Substitutions in a nanobody modelled against an XRE-family regulator

An aspartate on a helix near the target's C terminus lay beneath the CDR2 loop of the starting nanobody, with hydrophobic residues close by. The target was a transcriptional regulator with an XRE-family HTH domain from Paenochrobactrum, possibly represented here by a single domain.

Target sequence: MSSKSVLENIQNLVGHGVHIVQAVRQSLGYSIEELAVVCGLTSDEITLLENSDQVEPKKLARITSAAGFQPETIDKILVKAS

Starting nanobody (VHH): QVQLQESGGGLVQAGGSLRLSCTTSGLTLSDYILSWFRQAPGEEREFVGAIGGLYSSTDYADSVKGRFTISRDNAKNTFYLQMNSLKTEDTAVYYCAAMGLSPTVTVENVKYWGQGTQVTVSS

Modelled complex:
């Protein structure tokens, strides 16, 4: 799956109300454990982030960068109205 | 206690410009998505535009693209809506808003609202 196709899927999921961390993880085809390894976080930390109604900007930037995305690109997805 | 307060509304002729300000207290602006909504009489509150907290990415409703610009000054705890080439259909009460980074920018996900400022565009 191309990075354009992954970004489009993230945008679609977020537009349907899926949490941004979950949308990134699912669009990459990762389990919670796999995303945790990629990001250098624990599985519990990923779970807490996916269940939070607010994500700390620095942690979001860490996850998106580790997943291979520029944080500015994810920022654009988050500001779009659904 | 978090507060958002709009200023800069008023009466303007079509084709004119206005700049709205949203002064905030109790917030670190970079932690939030900052947005403007508007509500015309008898209509639901509608999205105008948003600016991302950390990287200042923007998005706008199609009806205002190319005419409106959102900016912010984190040092002043203030963000702005520059409105150019105003049309009578832009007449509304304008609200500033702040929400967390997730989920999407919608009325239901707004955490904090301003009180609203009237913008009236006459022909």
């Amino acid at each position: 799956m191309s990075s354009k196709s992954v970004l489009e899927n993230i945008q679609n999921l977020v537009g349907h109300g899926v949490h941004i961390v979950q949308a990134v993880r699912q669009s990459l085809g990762y389990s919670i454990e796999e995303l945790a390894v990629v990001c250098g976080l624990t599985s519990d930390e990923i779970t807490l982030l996916e269940n939070s109604d607010q994500v700390e900007p620095k942690k979001l930037a860490r996850i998106t960068s580790a997943a291979g995305f520029q944080p500015e690109t994810i920022d654009k997805i988050l500001v779009k109205a659904s | 206690q978090v507060q958002l307060q709009e200023s800069g509304g008023g009466l303007v002729q079509a084709g004119g410009s206005l700049r709205l300000s949203c002064t905030t207290s109790g917030l670190t602006l970079s932690d939030y998505i900052l947005s403007w909504f508007r509500q015309a009489p008898g209509e639901e509150r509608e999205f105008v535009g948003a600016i991302g907290g950390l990287y200042s990415s923007t998005d706008y409703a199609d009806s205002v693209k190319g005419r409106f610009t959102i900016s912010r000054d984190n040092a002043k705890n203030t963000f702005y809506l520059q409105m150019n080439s105003l049309k009578t259909e832009d007449t509304a009460v304008y609200y500033c808003a702040a929400m967390g980074l997730s989920p999407t920018v919608t009325v239901e996900n707004v955490k904090y609202w301003g009180q609203g400022t009237q913008v009236t565009v006459s022909s």

Nothing was measured in a laboratory; every structure and outcome was a computed prediction. Residues were numbered sequentially along each chain, without an antibody numbering scheme. Each variant was built on and compared with the best design so far, termed the template, and all substitutions were in the binder.

In the starting design, CDR2 residue S57 hydrogen-bonded to that aspartate, target D75, while binder Y55 rested against target P71, E72 and D75. CDR1 met target Q54 and L78, and CDR3 reached target V14, H19, I20, P57 and V79.

G53S+S56D, both in CDR2, was evaluated for its effect on binding, and the prediction was neutral. Both positions had only grazed target D75 and now made backbone hydrogen bonds to it, with S53 also touching target V55. In CDR3, however, L101 traded target P57 for I20 and D53, and S102 lost its hold on target I20. Gains and losses may have cancelled, and the starting design remained the template.

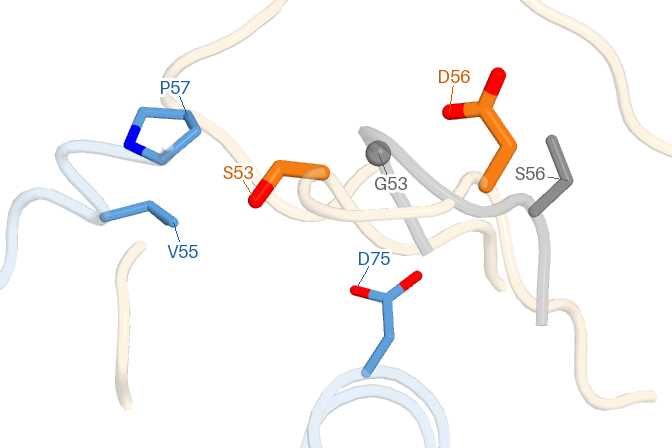
G53S+S56D near target V55, P57 and D75, with old side chains in gray, new ones in orange and target residues in blue. Only one of the repeated predictions is pictured each time, with dashes for its possible hydrogen bonds; only those that persist from model to model count as bonds in the text.

Under the K111D variant, interaction with the target was predicted to be disfavored. This CDR3 lysine had hydrogen-bonded to target Q54, which a short, oppositely charged aspartate might not reach. The complex could not be modelled reliably, so that explanation went unconfirmed.

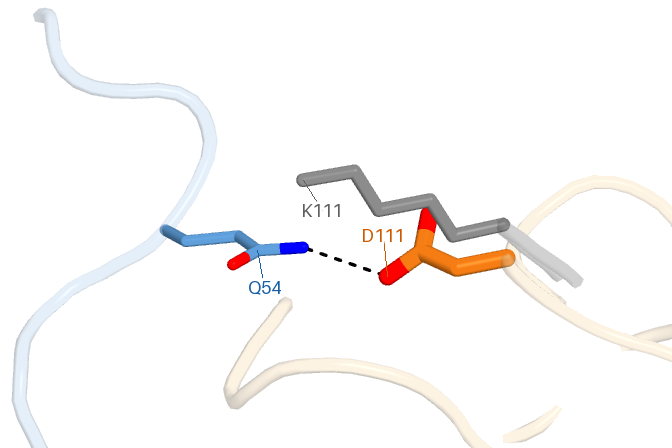
K111D beside target Q54.

The S56D+L101V binder was expected to bind more weakly than the template. CDR3 residue L101 had rested on target P57, and no dependable structure emerged for the variant. Because S56D had appeared in a neutral pair, suspicion fell on the shorter reach of valine, although neither substitution was tested alone.

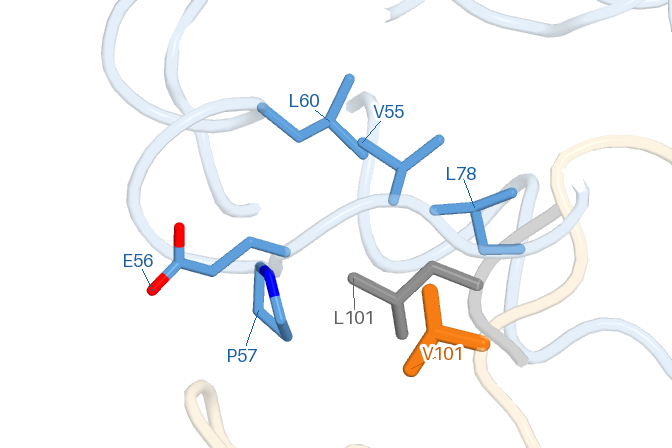
L101V among target V55, E56, P57, L60 and L78.

Benchmarked against the template, A50F+S102N ranked far lower for predicted binding. CDR2 residue A50 had sat just within reach of target V79, while CDR3 residue S102 had contacted target H19 and I20 and hydrogen-bonded to the I20 backbone. The variant's placement was uncertain. Either larger side chain could have crowded its site.

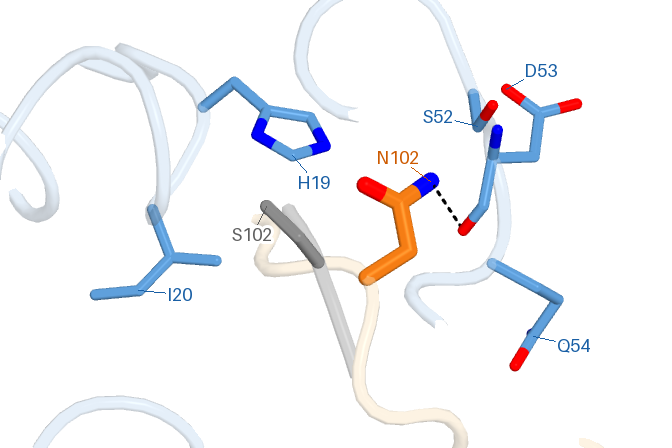
S102N near target H19, I20, S52, D53 and Q54.

The model suggested that G53A+Y55E left affinity much higher than before. In CDR2, A53 gained contact with target P57 and a backbone hydrogen bond to target D75. E55 kept the tyrosine's contacts with target P71, E72 and D75 and added its own backbone bond to D75, while binder L54 newly reached target I74. Since glutamate offered no charge complementarity to those acidic residues, better seating of the loop seemed the likelier cause. The contributions of the two substitutions were not separated, and the pair became the template.

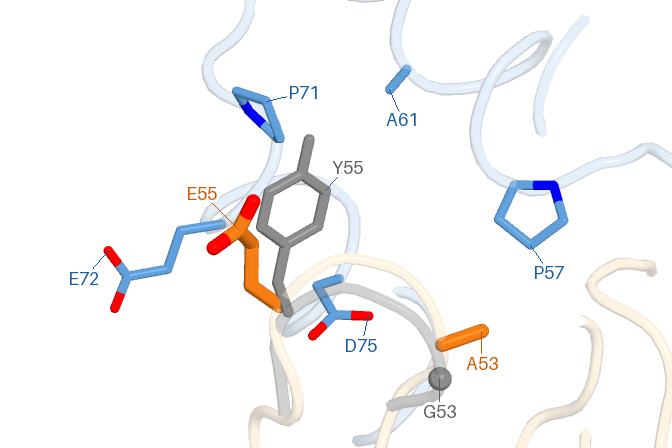
G53A+Y55E with target P57, A61, P71, E72 and D75.

In silico, the affinity of the D59Q variant declined relative to the new template. This CDR2 position touched target V79 both before and after, so the contacts did not explain the result. Loss of a negative charge near target K80 was one possibility.

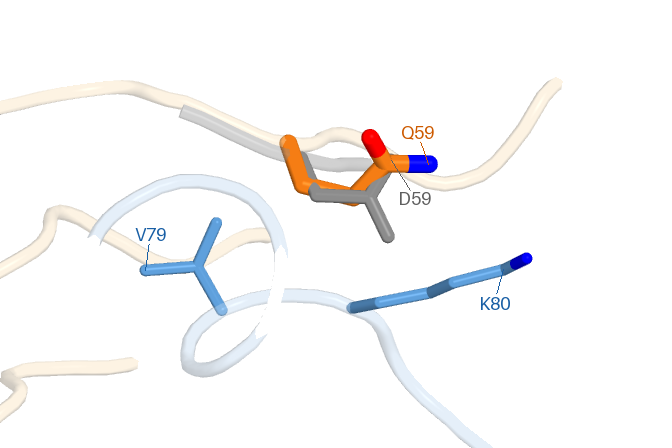
D59Q beside target V79 and K80.

For L54F+S57D, the computed effect on binding was strongly unfavorable. In the template, binder L54 nestled among target P57, L60, I74 and D75, and binder S57 hydrogen-bonded to D75 and lay against K76. No trustworthy arrangement was found for the variant. The aromatic ring may have fitted poorly, and the new aspartate would be expected to repel target D75.

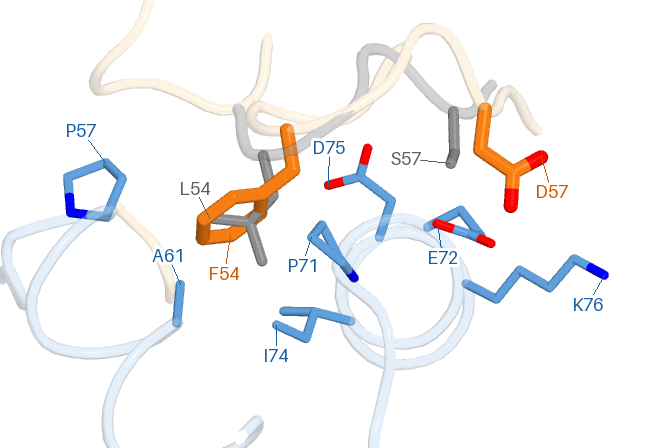
L54F+S57D among target P57, A61, P71, E72, I74, D75 and K76.

With S57D+S102K, interaction was predicted to be heavily disfavored, and the binding geometry was unresolved. The serine hydroxyl facing target D75 was again replaced by a carboxylate, while a long, charged lysine replaced the serine beside target H19. The result was consistent with repulsion at D75, but the lysine could also have contributed.

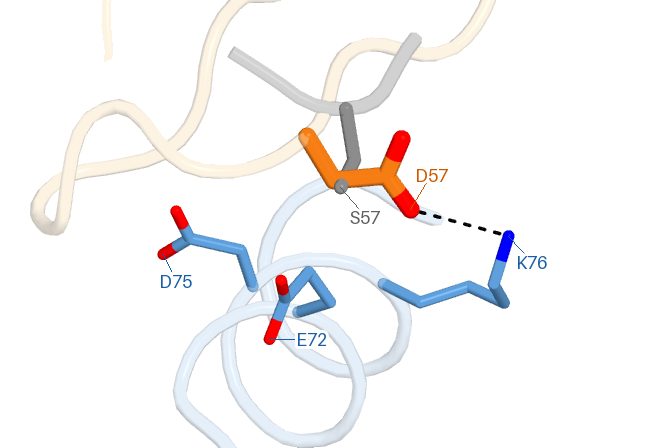
S57D near target E72, D75 and K76.

The D31G+G52L binder was predicted to bind far more weakly than the template. CDR1 residue D31 had touched target P57 and made a backbone hydrogen bond to target Q54, and CDR2 residue G52 had skimmed target D75 and V79. The variant gave no reliable complex. Glycine may have loosened CDR1, or leucine may have lacked room against the helix.

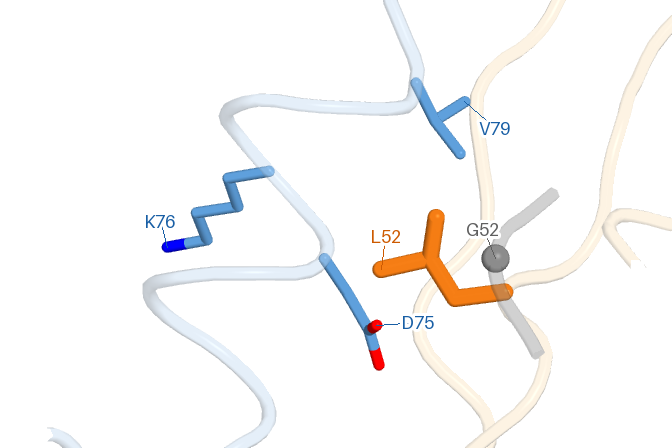
G52L facing target D75, K76 and V79.

Compared with the template, I33V+G52T ranked far lower for modelled binding, without a credible placement. Valine shortened the CDR1 side chain that had rested on target L78, and threonine put a branched group where glycine had approached target D75 and V79. Both substitutions of binder G52 thus accompanied large losses, suggesting tight space, though each had a partner.

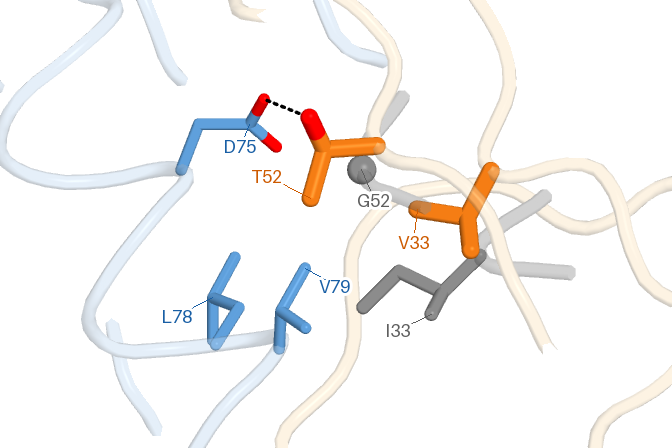
I33V+G52T with target D75, L78 and V79.

According to the model, L54M+S56I left affinity much lower than before. Both CDR2 positions had made backbone hydrogen bonds to target D75, and the variant's contacts could not be established. Flexible methionine may have filled the leucine's hydrophobic site less well, or β-branched isoleucine may have distorted the turn around D75.

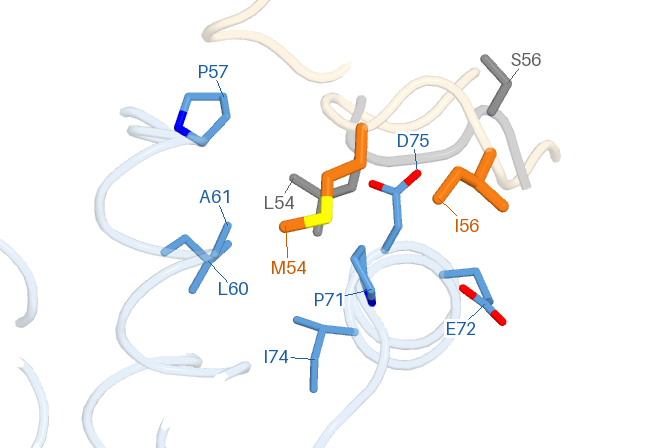
L54M+S56I near target P57, L60, A61, P71, E72, I74 and D75.

The computed affinity of the G100Y variant fell far below that of the template. This CDR3 glycine had only brushed target Q54. The variant could not be positioned with confidence, but as a single substitution it suggested that a large aromatic ring did not fit there.

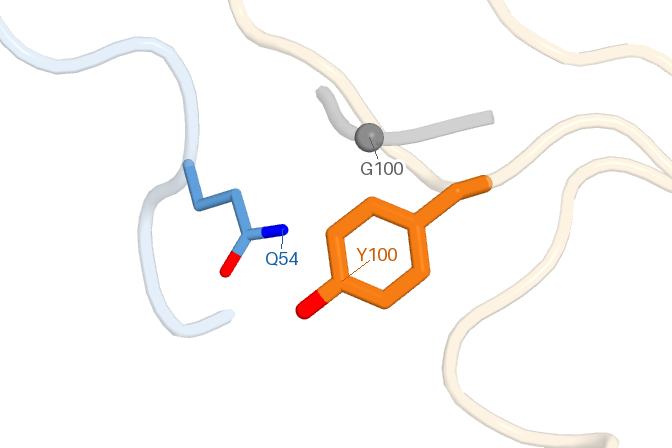
G100Y beside target Q54.

Evaluation of L54F+S56E gave a strongly unfavorable binding prediction and no well-defined complex. Phenylalanine again replaced the leucine lying against target P57, L60 and I74, and glutamate added negative charge near target D75. The recurrence of L54F in a large loss pointed to the ring, without excluding the glutamate.

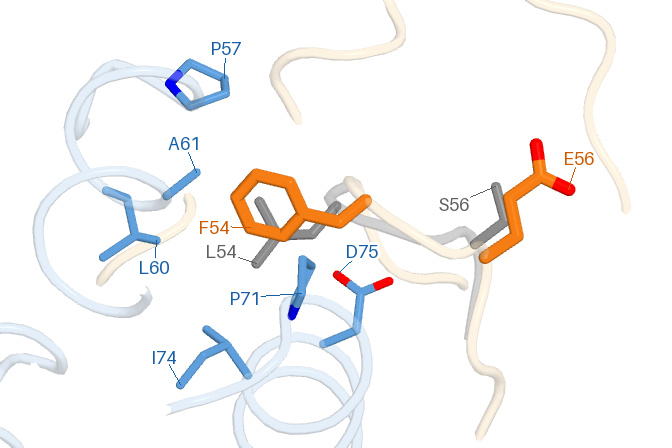
L54F+S56E among target P57, L60, A61, P71, I74 and D75.

Under A50Y+T58F, interaction with the target was expected to be greatly weakened. Both CDR2 residues had lain at the edge of contact with target V79, and A50 also with target S82. The variant's own structure was uncertain. As with A50F, aromatic bulk may have obstructed the approach to this helix.

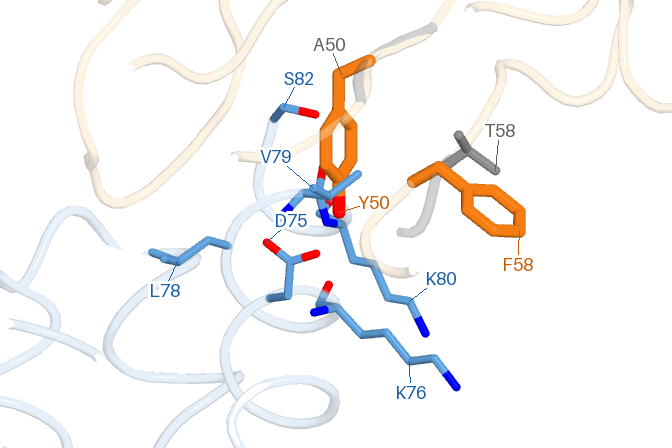
A50Y+T58F laid onto the template's pose, with target D75, K76, L78, V79, K80 and S82.

The L54I+S57T binder was modelled as binding more weakly than the template. T57 preserved the serine's hydrogen bonds to target D75. I54 kept its backbone bond to D75 and its contact with target L60, but exchanged target P57 and I74 for A61 and P71. Binder E55 also stopped packing against D75, and binder S102 left target H19. The altered hydrophobic fit suggested that shape mattered at position 54, although threonine could have shared responsibility.

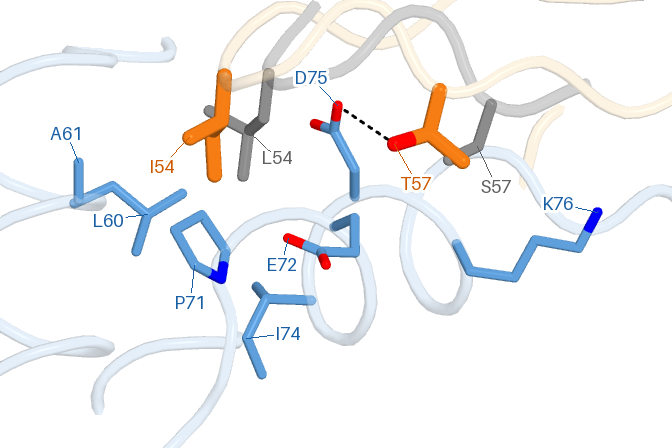
L54I+S57T with target L60, A61, P71, E72, I74, D75 and K76.

Set against the template, G100S ranked about equally for predicted binding. Where glycine had brushed target Q54, serine hydrogen-bonded to the backbone of target D53. The position evidently accepted a small side chain, unlike tyrosine, but the new bond brought no clear benefit and the template was unchanged.

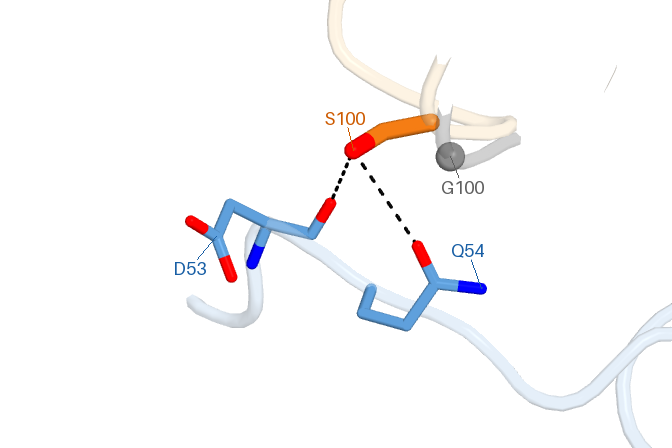
G100S beside target D53 and Q54.

The model indicated that P103I left affinity higher than before. The CDR3 proline had been marginally in touch with target G17 and V18, whereas isoleucine settled against G17. Binder L101 gained a backbone-to-backbone hydrogen bond with target V55, binder A50 reached target V79 and binder L54 reached target P71. Packing of binder E55 on target D75 and binder S102 on target H19 was lost. Removing the proline's constraint may have let CDR3 adjust while adding hydrophobic surface, and the substitution was carried forward.

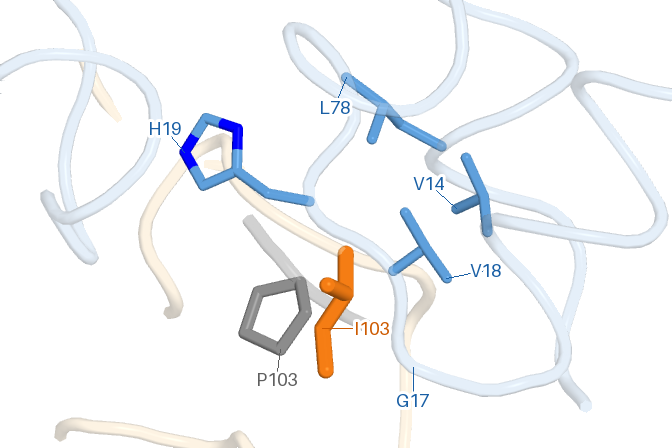
P103I near target V14, G17, V18, H19 and L78.

The best design overall was G53A+Y55E+P103I. It ranked far above the starting nanobody for predicted binding, and its interface was modelled with confidence.

Final sequence: QVQLQESGGGLVQAGGSLRLSCTTSGLTLSDYILSWFRQAPGEEREFVGAIGALESSTDYADSVKGRFTISRDNAKNTFYLQMNSLKTEDTAVYYCAAMGLSITVTVENVKYWGQGTQVTVSS

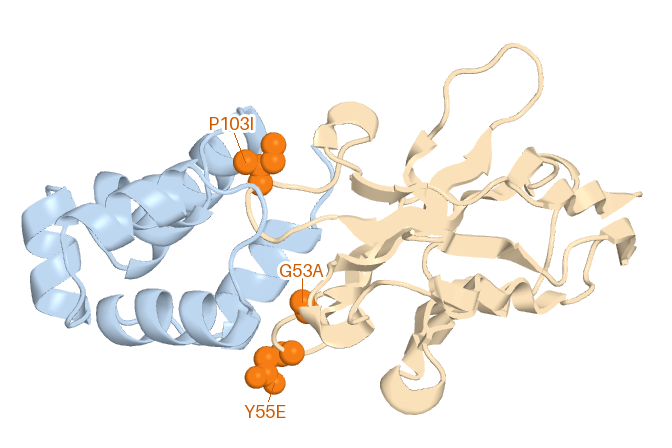
The whole final complex, with the target in pale blue, the binder in pale orange and side chains differing from the start as orange spheres.

The predictions favored a binder that wrapped target D75 in backbone hydrogen bonds from CDR2 positions 53 to 57, with a small hydroxyl side chain at 57. Alanine at 53 and glutamate at 55 were favored as a pair. Hydrophobic side chains carried much of the remaining interface: binder L54 on target P57, P71 and I74, binder L101 on target P57, L60 and L78, binder I33 on target L78, and binder I103 on target G17. Single substitutions supported isoleucine over proline at 103, aspartate over glutamine at 59 and, in the starting design, lysine over aspartate at 111.

The predictions argued directly against tyrosine at binder position 100, where glycine or serine sufficed. With less certainty, because the evidence came from pairs, they argued against aromatic residues at 50, enlarging G52 or S102, replacing L54, shortening I33 or L101, and placing an acid at 57 opposite target D75.